Student: The target is a DUF3168 domain-containing protein from Sphingomonadaceae, possibly just one domain of it, and the binder is a 91-residue minibinder.

Target sequence: MMFADVAAEIALAFSGAGLGAYFDAEARWPGQPVTDDGGSIVTPGTPIVLPCSVQVDAVTEAMRGDADYRDRDVRLLVLRSTLGGDLDTDAVVQVLAGPHEGAWSLQSVSGDPMGVYWECRGRRA

Starting design: MSKKELLKKKKKVVKEAVEEFMDFVEYVEEKVGFNEDLKKLFKEFDKVYKKVMKSDDEDKFKEEVVKLQRVMTKMLLKMRTHYNEKMAAKQ

Backbone model:
């Protein structure tokens, strides 16, 4: 509550003014289509979209050691208090503006036990 | 609006955010004190904040604001660990 709320307020204040390391983003999960017994799509899936604030940073030494690491991977820090749900590798993080604008697939997601951020290794989708 | 006026407005946003951050820092320090890691981080924060506020160039200002946000986030994480350890020790 206390620490994550302060981090989120700082991120929101700076991002609202177009400043700093935090950017407006959306975590997007694909929807599940509804199919009949023959496998035909009856209802297309609707993506789940949650707004959030993210910081884009250089990968850690540990991330560079991952077997699937790529040279252009980034460290994404998603502030948990700005995201209305849990983050996992099924999501794509869409950064809405700035030098990191675009879709970022999540190659790894880990959280801290105090619930401040989700730490992700991101890759351009 | 001139570039100088825009920079001044952006500095006001930073200043207001830092003031709220500092109110919280002071609360945490009063409740549980600071360890040596936090004292070092606070010195780094102060140094970076001064550089942000002295910047006359938009590119330098943006670079220093990124550093400022990183050190503020690092401080929040370390203060949370320290605070929780001290509060747990009171049981």
């Amino acid at each position: 509550m206390m620490f994550a709320d302060v981090a989120a307020e700082i991120a929101l204040a700076f991002s609202g003014a177009g400043l700093g390391a935090y950017f407006d983003a959306e975590a997007r999960w694909p929807g599940q289509p509804v199919t009949d017994d023959g496998g035909s799509i009856v209802t297309p899936g609707t993506p789940i979209v949650l707004p959030c604030s993210v910081q884009v940073d250089a990968v850690t030494e540990a991330m560079r050691g991952d077997a699937d690491y790529r040279d252009r991977d980034v460290r994404l820090l998603v502030l948990r208090s700005t995201l209305g749900g849990d983050l996992d590798t099924d999501a794509v993080v869409q950064v809405l503006a700035g030098p990191h604008e675009g879709a970022w697939s999540l190659q790894s997601v880990s959280g801290d036990p105090m619930g401040v951020y989700w730490e992700c290794r991101g890759r351009r989708a | 609006m001139s570039k100088k006026e825009l920079l001044k407005k952006k500095k006001k946003v930073v200043k207001e955010a830092v003031e709220e951050f500092m109110d919280f820092v002071e609360y945490v320090e009063e409740k549980v004190g600071f360890n040596e890691d936090l004292k070092k981080l606070f010195k780094e924060f102060d140094k970076v904040y001064k550089k942000v506020m002295k910047s006359d160039d938009e590119d330098k200002f943006k670079e220093e604001v990124v550093k400022l946000q990183r050190v503020m986030t690092k401080m929040l994480l370390k203060m949370r660990t320290h605070y929780n350890e001290k509060m747990a020790a009171k049981q």

What is the site like?

Tutor: It combines a largely nonpolar target helix, bearing Phe3, Ile10 and Phe14, with loops around Ala21 and Met114 and the strand residues Gln55, Asp57 and Tyr117. All structures and binding outcomes here come from computation, not measurement.

Student: Is R80Y, in binder helix 3, a predicted improvement or regression over the start?

Tutor: An improvement. The starting design cannot be placed reliably on the target, whereas Tyr80 rests against the target's Met1, Phe3, Pro113 and Met114 and hydrogen-bonds to the Pro113 backbone. An aromatic ring probably suits this greasy patch better than charged arginine. This mutant becomes the running best.

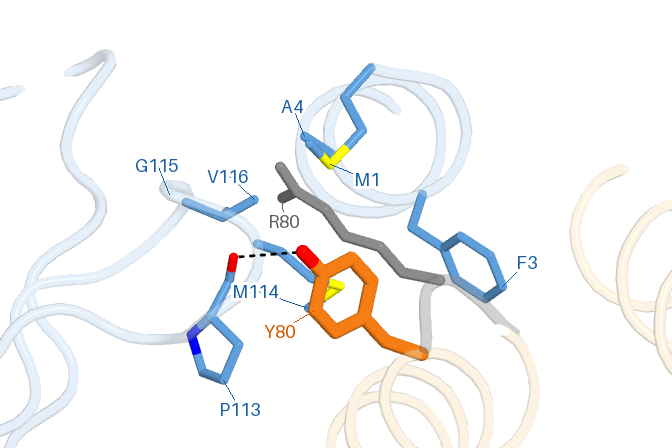
R80Y near the target's Phe3, Pro113 and Met114, with the old side chain gray, the new one orange and target residues blue. Throughout, dashed lines are the polar contacts of just the one model drawn; the description keeps to bonds found in a majority of the models.

Student: Is the Q69R mutant, also in helix 3, predicted to bind more strongly than the running best?

Tutor: No, more weakly. Gln69 lies against the target's Phe14, Gly20 and Tyr22. Arginine adds a hydrogen bond to Gln55 and a salt bridge to Asp57, but both it and the binder's Val66 lose touch with Gly20. A close fit to that loop may matter more than the added polar bonds. Gln69 stays.

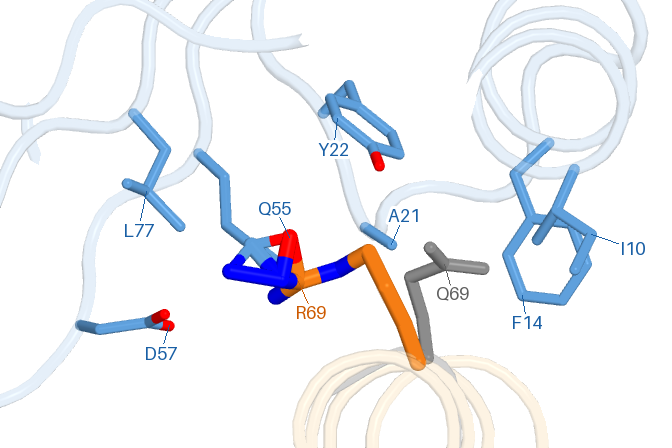
Q69R among the target's Phe14, Tyr22, Gln55 and Asp57.

Student: Choose one predicted label for E20L, R70K and V71I together: beneficial, detrimental or neutral.

Tutor: Beneficial. In helix 1, Glu20 sits near the target's like-charged Glu9; leucine removes that likely repulsion and touches Val6 as well as Glu9. In helix 3, Lys70 keeps arginine's salt bridge to the target's Asp57 but not its hydrogen bond to the Val56 backbone. Neither residue at 71 holds a contact. No change can be credited alone, and all three carry forward.

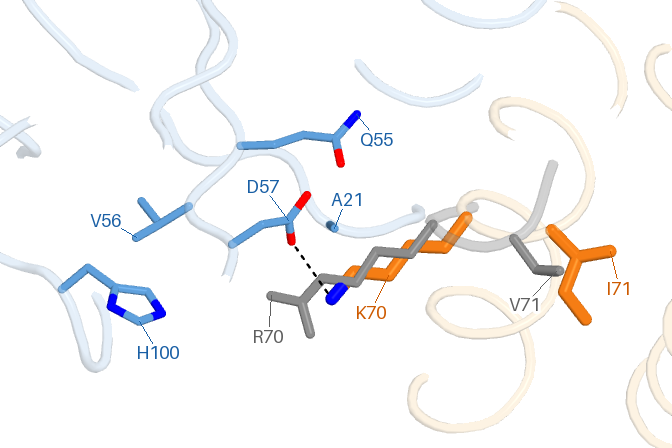
R70K and V71I, with the target's Gln55, Val56 and Asp57.

Student: Is L77Q, in helix 3, an improvement or a regression in predicted binding?

Tutor: A regression. Leu77 leans on the target's Met114, while glutamine only grazes Arg75, Met114 and Tyr117. A polar amide is probably a poor substitute for leucine against methionine, so Leu77 stays.

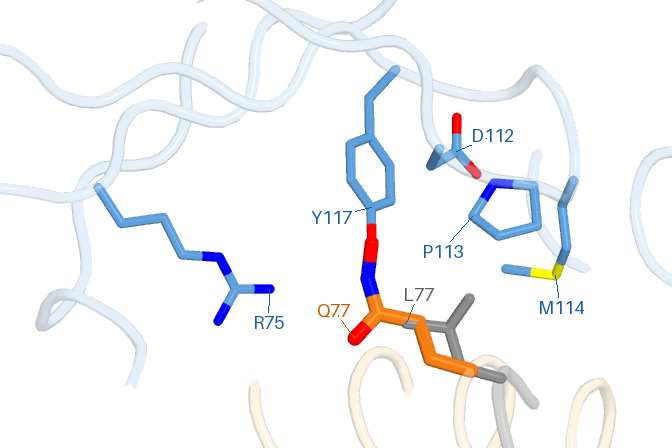
L77Q beside the target's Arg75, Met114 and Tyr117.

Student: Is K9E, in helix 1, expected to give a stronger binder?

Tutor: No, an about equivalent one. Neither side chain keeps in contact with the target, which may be why reversing the charge matters little. The change is not kept.

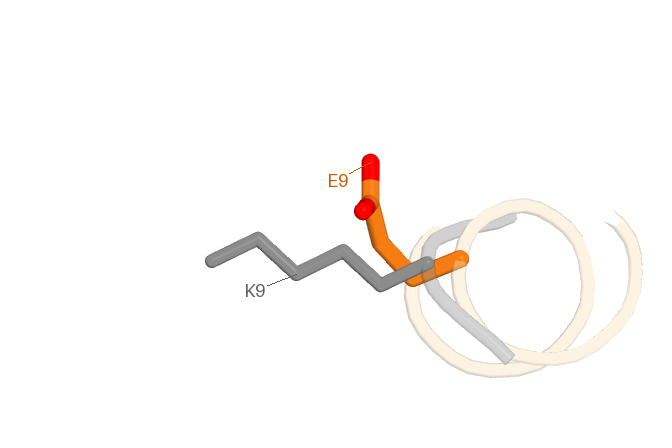
K9E, with no target residue near enough to draw.

Student: Which label do the predictions give its neighbour, K10Q?

Tutor: Neutral. Lysine and glutamine both touch the target's Leu19, presumably through their carbon chains, so the charged tip seems dispensable. The running best keeps Lys10.

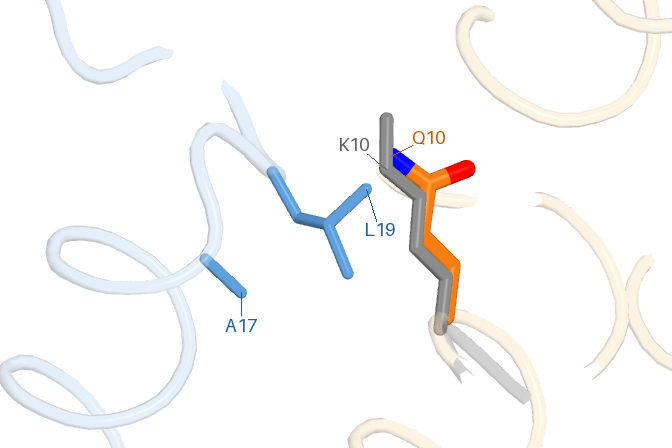
K10Q near the target's Ala17 and Leu19.

Student: Does Y27E, further along helix 1, improve or worsen modelled binding?

Tutor: It worsens it. Neither residue has a lasting target contact in this comparison, and the binder's Thr73 even gains one with the target's Tyr117, so the contacts do not explain the loss. Tyr27 stays.

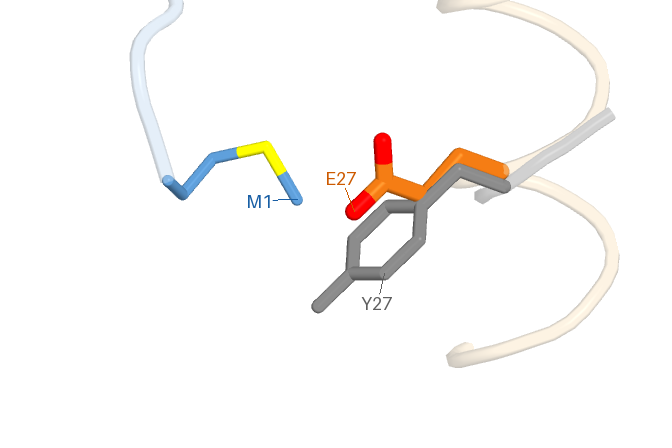
Y27E with the target's Met1.

Student: Is the L76I mutant, in helix 3, a stronger binder in the model?

Tutor: No, a weaker one. Leu76 touches the target's Ala7, and isoleucine keeps that contact and adds Met114. Its branch near the backbone may suit the helix less well, but the contacts themselves offer no explanation. Leu76 stays.

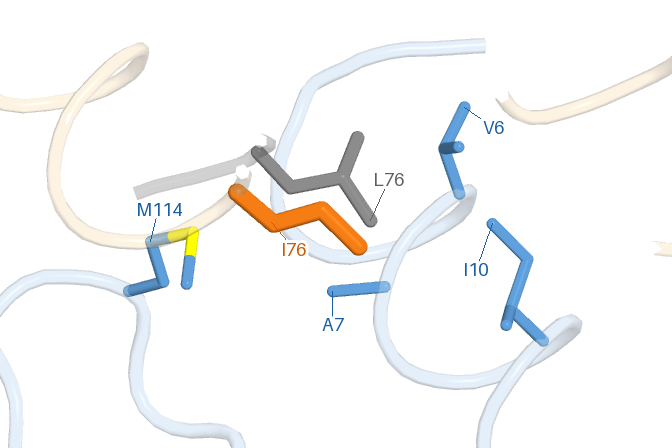
L76I among the target's Ala7, Ile10 and Met114.

Student: How would you label the predicted effect of A17K, in helix 1?

Tutor: Strongly detrimental. The binder's Ala17 sits against the target's Phe14. Lysine still touches Phe14, reaches Ala13 and forms a salt bridge with Glu9, but the binder's Val13 loses the target's Ala17. A long, charged chain probably crowds the meeting helices, so alanine stays.

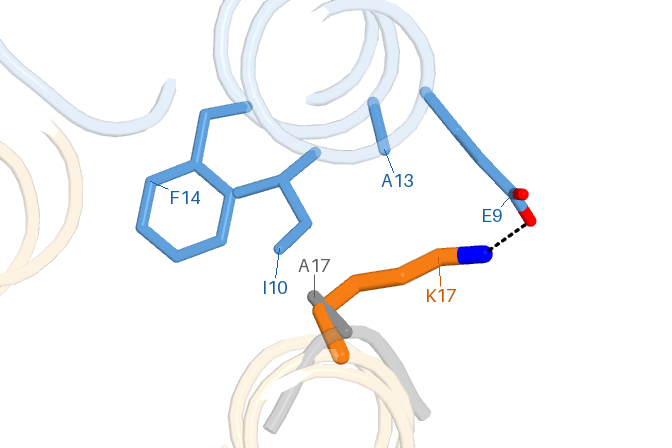
A17K facing the target's Glu9, Ala13 and Phe14.

Student: Is E19K, on the same helix, a predicted improvement or regression?

Tutor: A regression. Neither residue engages the target consistently, so the contacts leave the cause open. Glu19 remains.

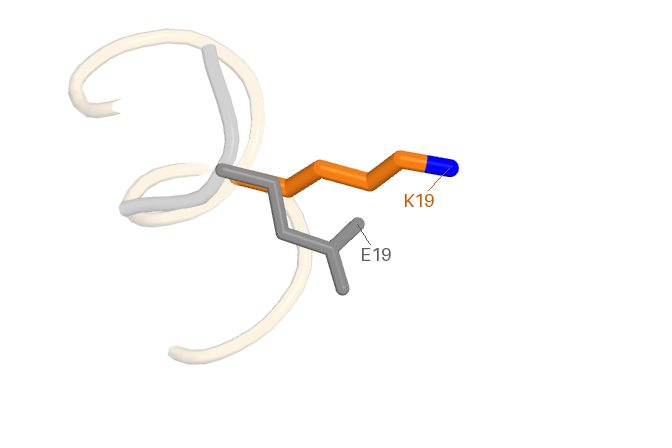
E19K, with no target residue within drawing range.

Student: Are A17D, Q69H and L76M together expected to strengthen binding?

Tutor: No, they weaken it greatly, and the mutant has no reliable placement on the target. In the running best, Ala17 touches the target's Phe14, Gln69 touches Phe14 and Tyr22, and Leu76 touches Ala7. A charge at 17 is suspect given the lysine result, but the blame cannot be divided. None is kept.

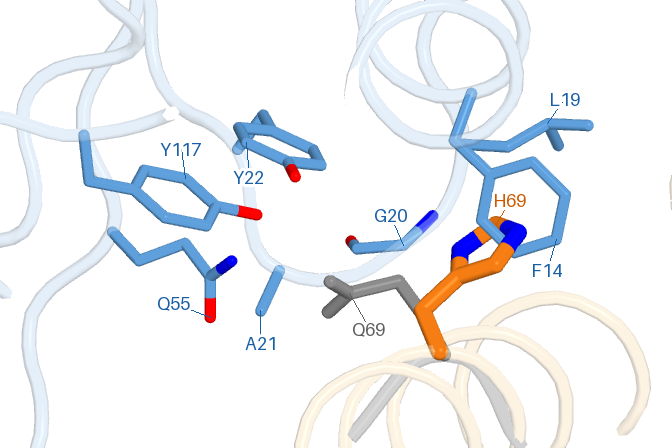
Q69H, with the mutant overlaid on the earlier design's pose, near the target's Phe14, Ala21 and Tyr22.

Student: In the predictions, is T73E, in helix 3, beneficial, detrimental or neutral?

Tutor: Strongly beneficial. Thr73 only brushes the target's Tyr117. The longer glutamate lies against it and hydrogen-bonds to both Tyr117 and Gln55, so its carboxylate seems well matched to these donors. The binder's Gln69 also gains a hydrogen bond to the target's Ala21 backbone, though Tyr80 loses its bond to Pro113. This is the new running best.

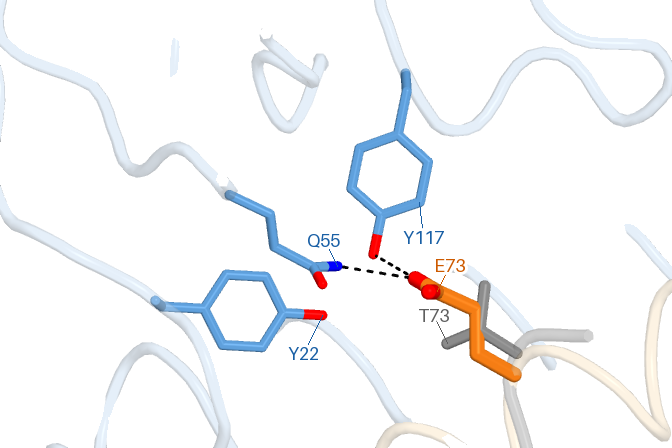
T73E with the target's Tyr22, Gln55 and Tyr117.

Student: Is F24L, in helix 1, a step forward or back for predicted binding?

Tutor: Neither; it performs on par. Both side chains contact the target's Met2, Phe3 and Val6, suggesting that this spot needs hydrophobic bulk but not necessarily a ring. Phe24 stays.

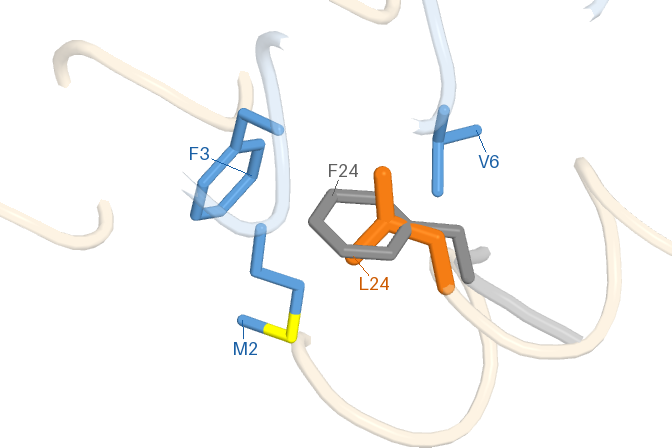
F24L against the target's Met2, Phe3 and Val6.

Student: Is the mutant with Y27F, E73F and L77Y modelled as a stronger binder?

Tutor: No, weaker. Tyr27 touches the target's Met2 in the running best, and phenylalanine there does not. Phe73 meets Ala7, Ile10, Ala11 and Tyr117 but cannot make glutamate's hydrogen bonds. Tyr77 keeps leucine's contacts with Pro113 and Met114 and hydrogen-bonds to Asp112. The lost bonds at 73 are a plausible cause, though not an isolated one. All three are dropped.

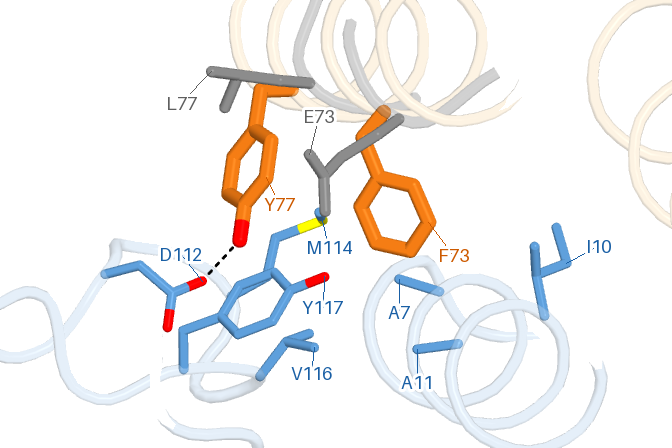
E73F and L77Y near the target's Ile10, Asp112, Met114 and Tyr117.

Student: What predicted label goes to E73Y alone?

Tutor: Detrimental. Tyrosine contacts the target's Met114, Val116 and Tyr117 and hydrogen-bonds to Asp112, but gives up glutamate's bonds to Gln55 and Tyr117. The binder's Gln69 switches its own bonds from Ala21 and Tyr22 to that pair. The ring appears to upset a more favorable polar network, so Glu73 stays.

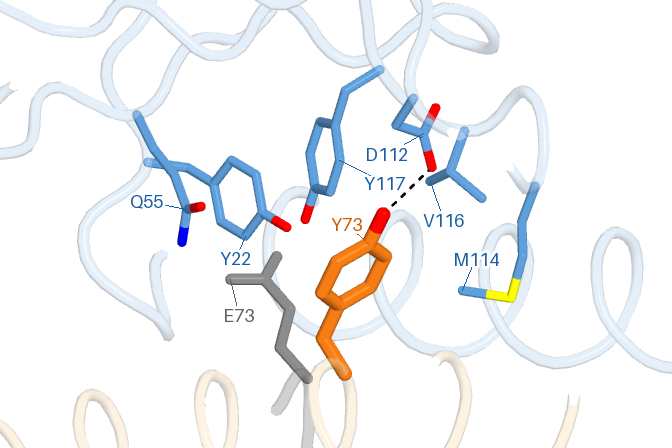
E73Y among the target's Gln55, Asp112, Met114 and Tyr117.

Student: Does Q69S come out as an improvement or a regression in modelled binding?

Tutor: A large regression. Gln69 touches the target's Phe14, Gly20 and Tyr22 and hydrogen-bonds to Tyr22 and the Ala21 backbone. Serine keeps only Phe14, which the binder's Val65 loses. It is probably too short to reach the loop, and is not kept.

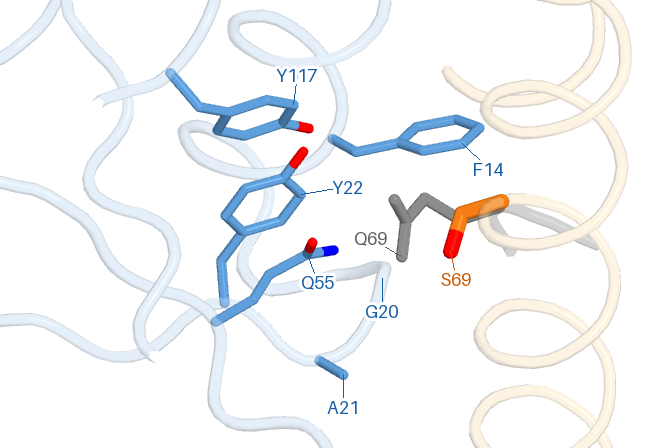
Q69S near the target's Phe14, Ala21 and Tyr22.

Student: Is Q69D predicted to bind more strongly than the running best?

Tutor: No, far more weakly. Aspartate touches the target's Phe14 and Gly20 and bonds to Gln55, but loses glutamine's bonds to Ala21 and Tyr22. The binder's Glu73 also loses its hydrogen bonds to Gln55 and Tyr117, perhaps because the neighbouring carboxylates repel. Gln69 stays, its length and neutral amide seeming to suit this spot.

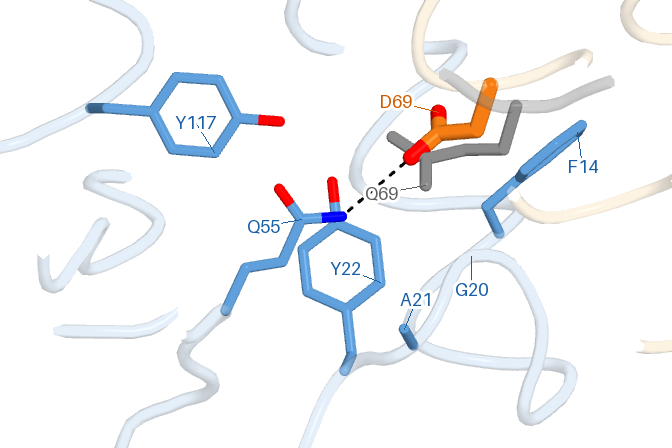
Q69D with the target's Phe14, Tyr22, Gln55 and Tyr117.

Student: Choose a predicted label for K10Q, K70N and Y83W together.

Tutor: Strongly detrimental. Gln10 still touches the target's Leu19. In helix 3, Asn70 loses lysine's salt bridge to Asp57, while Trp83 keeps tyrosine's contact with Phe3 and adds Met2. Elsewhere, the binder's Leu20, Val65 and Gln69 lose contacts. K10Q alone is neutral in an earlier design, which points toward the other changes without separating them. None is kept.

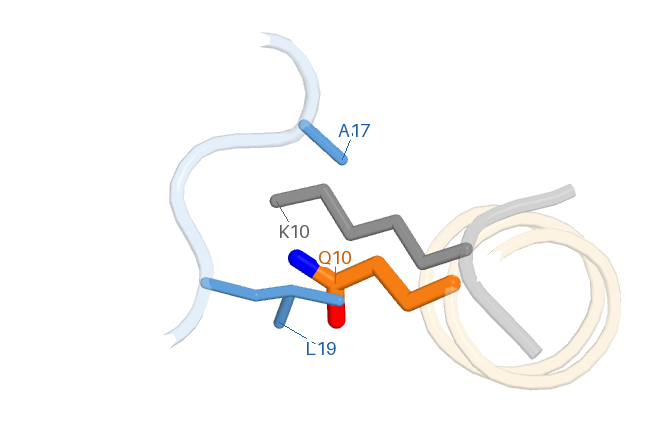
K10Q beside the target's Ala17 and Leu19.

Student: Which design is best overall?

Tutor: The one carrying R80Y, E20L, R70K, V71I and T73E. It is predicted to bind far better than the start, with a confidently modelled interface.

Final design: MSKKELLKKKKKVVKEAVELFMDFVEYVEEKVGFNEDLKKLFKEFDKVYKKVMKSDDEDKFKEEVVKLQKIMEKMLLKMYTHYNEKMAAKQ

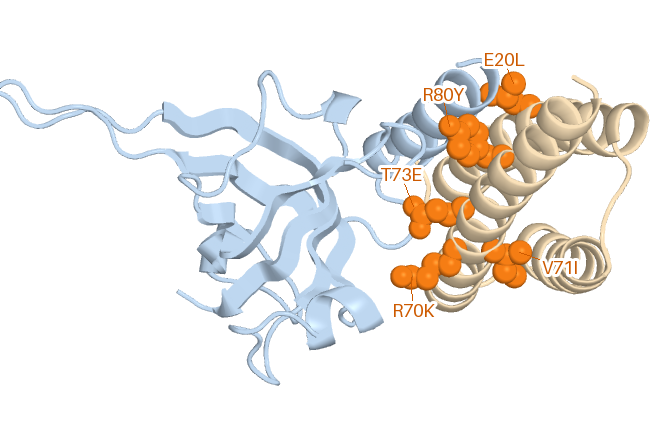
The final complex, with the target pale blue, the binder pale orange and side chains that differ from the start as orange spheres.

Student: So what does this target want from a binder?

Tutor: The predictions favor a nonpolar face formed by helices 1 and 3. Tyr80 and Leu77 cover the target's Pro113 and Met114, with Tyr80 also meeting Phe3. The binder's Leu20, Phe21, Met72, Leu76 and a phenylalanine or leucine at 24 line the target helix, and a small alanine at 17 faces its Phe14.

Beside that face, they favor well-placed polar groups: Gln69 for the target's Ala21 backbone and Tyr22, Glu73 for Gln55 and Tyr117, and probably a positive charge at 70 for Asp57.

They disfavor a long, charged residue at binder position 17, shorter or charged replacements at 69, rings at 73, isoleucine at 76 and glutamine at 77. Glutamate at 27 and lysine at 19 also fare worse, for unclear reasons. An added salt bridge or contact is no guarantee of better predicted binding, especially when it disturbs the fit of its neighbours.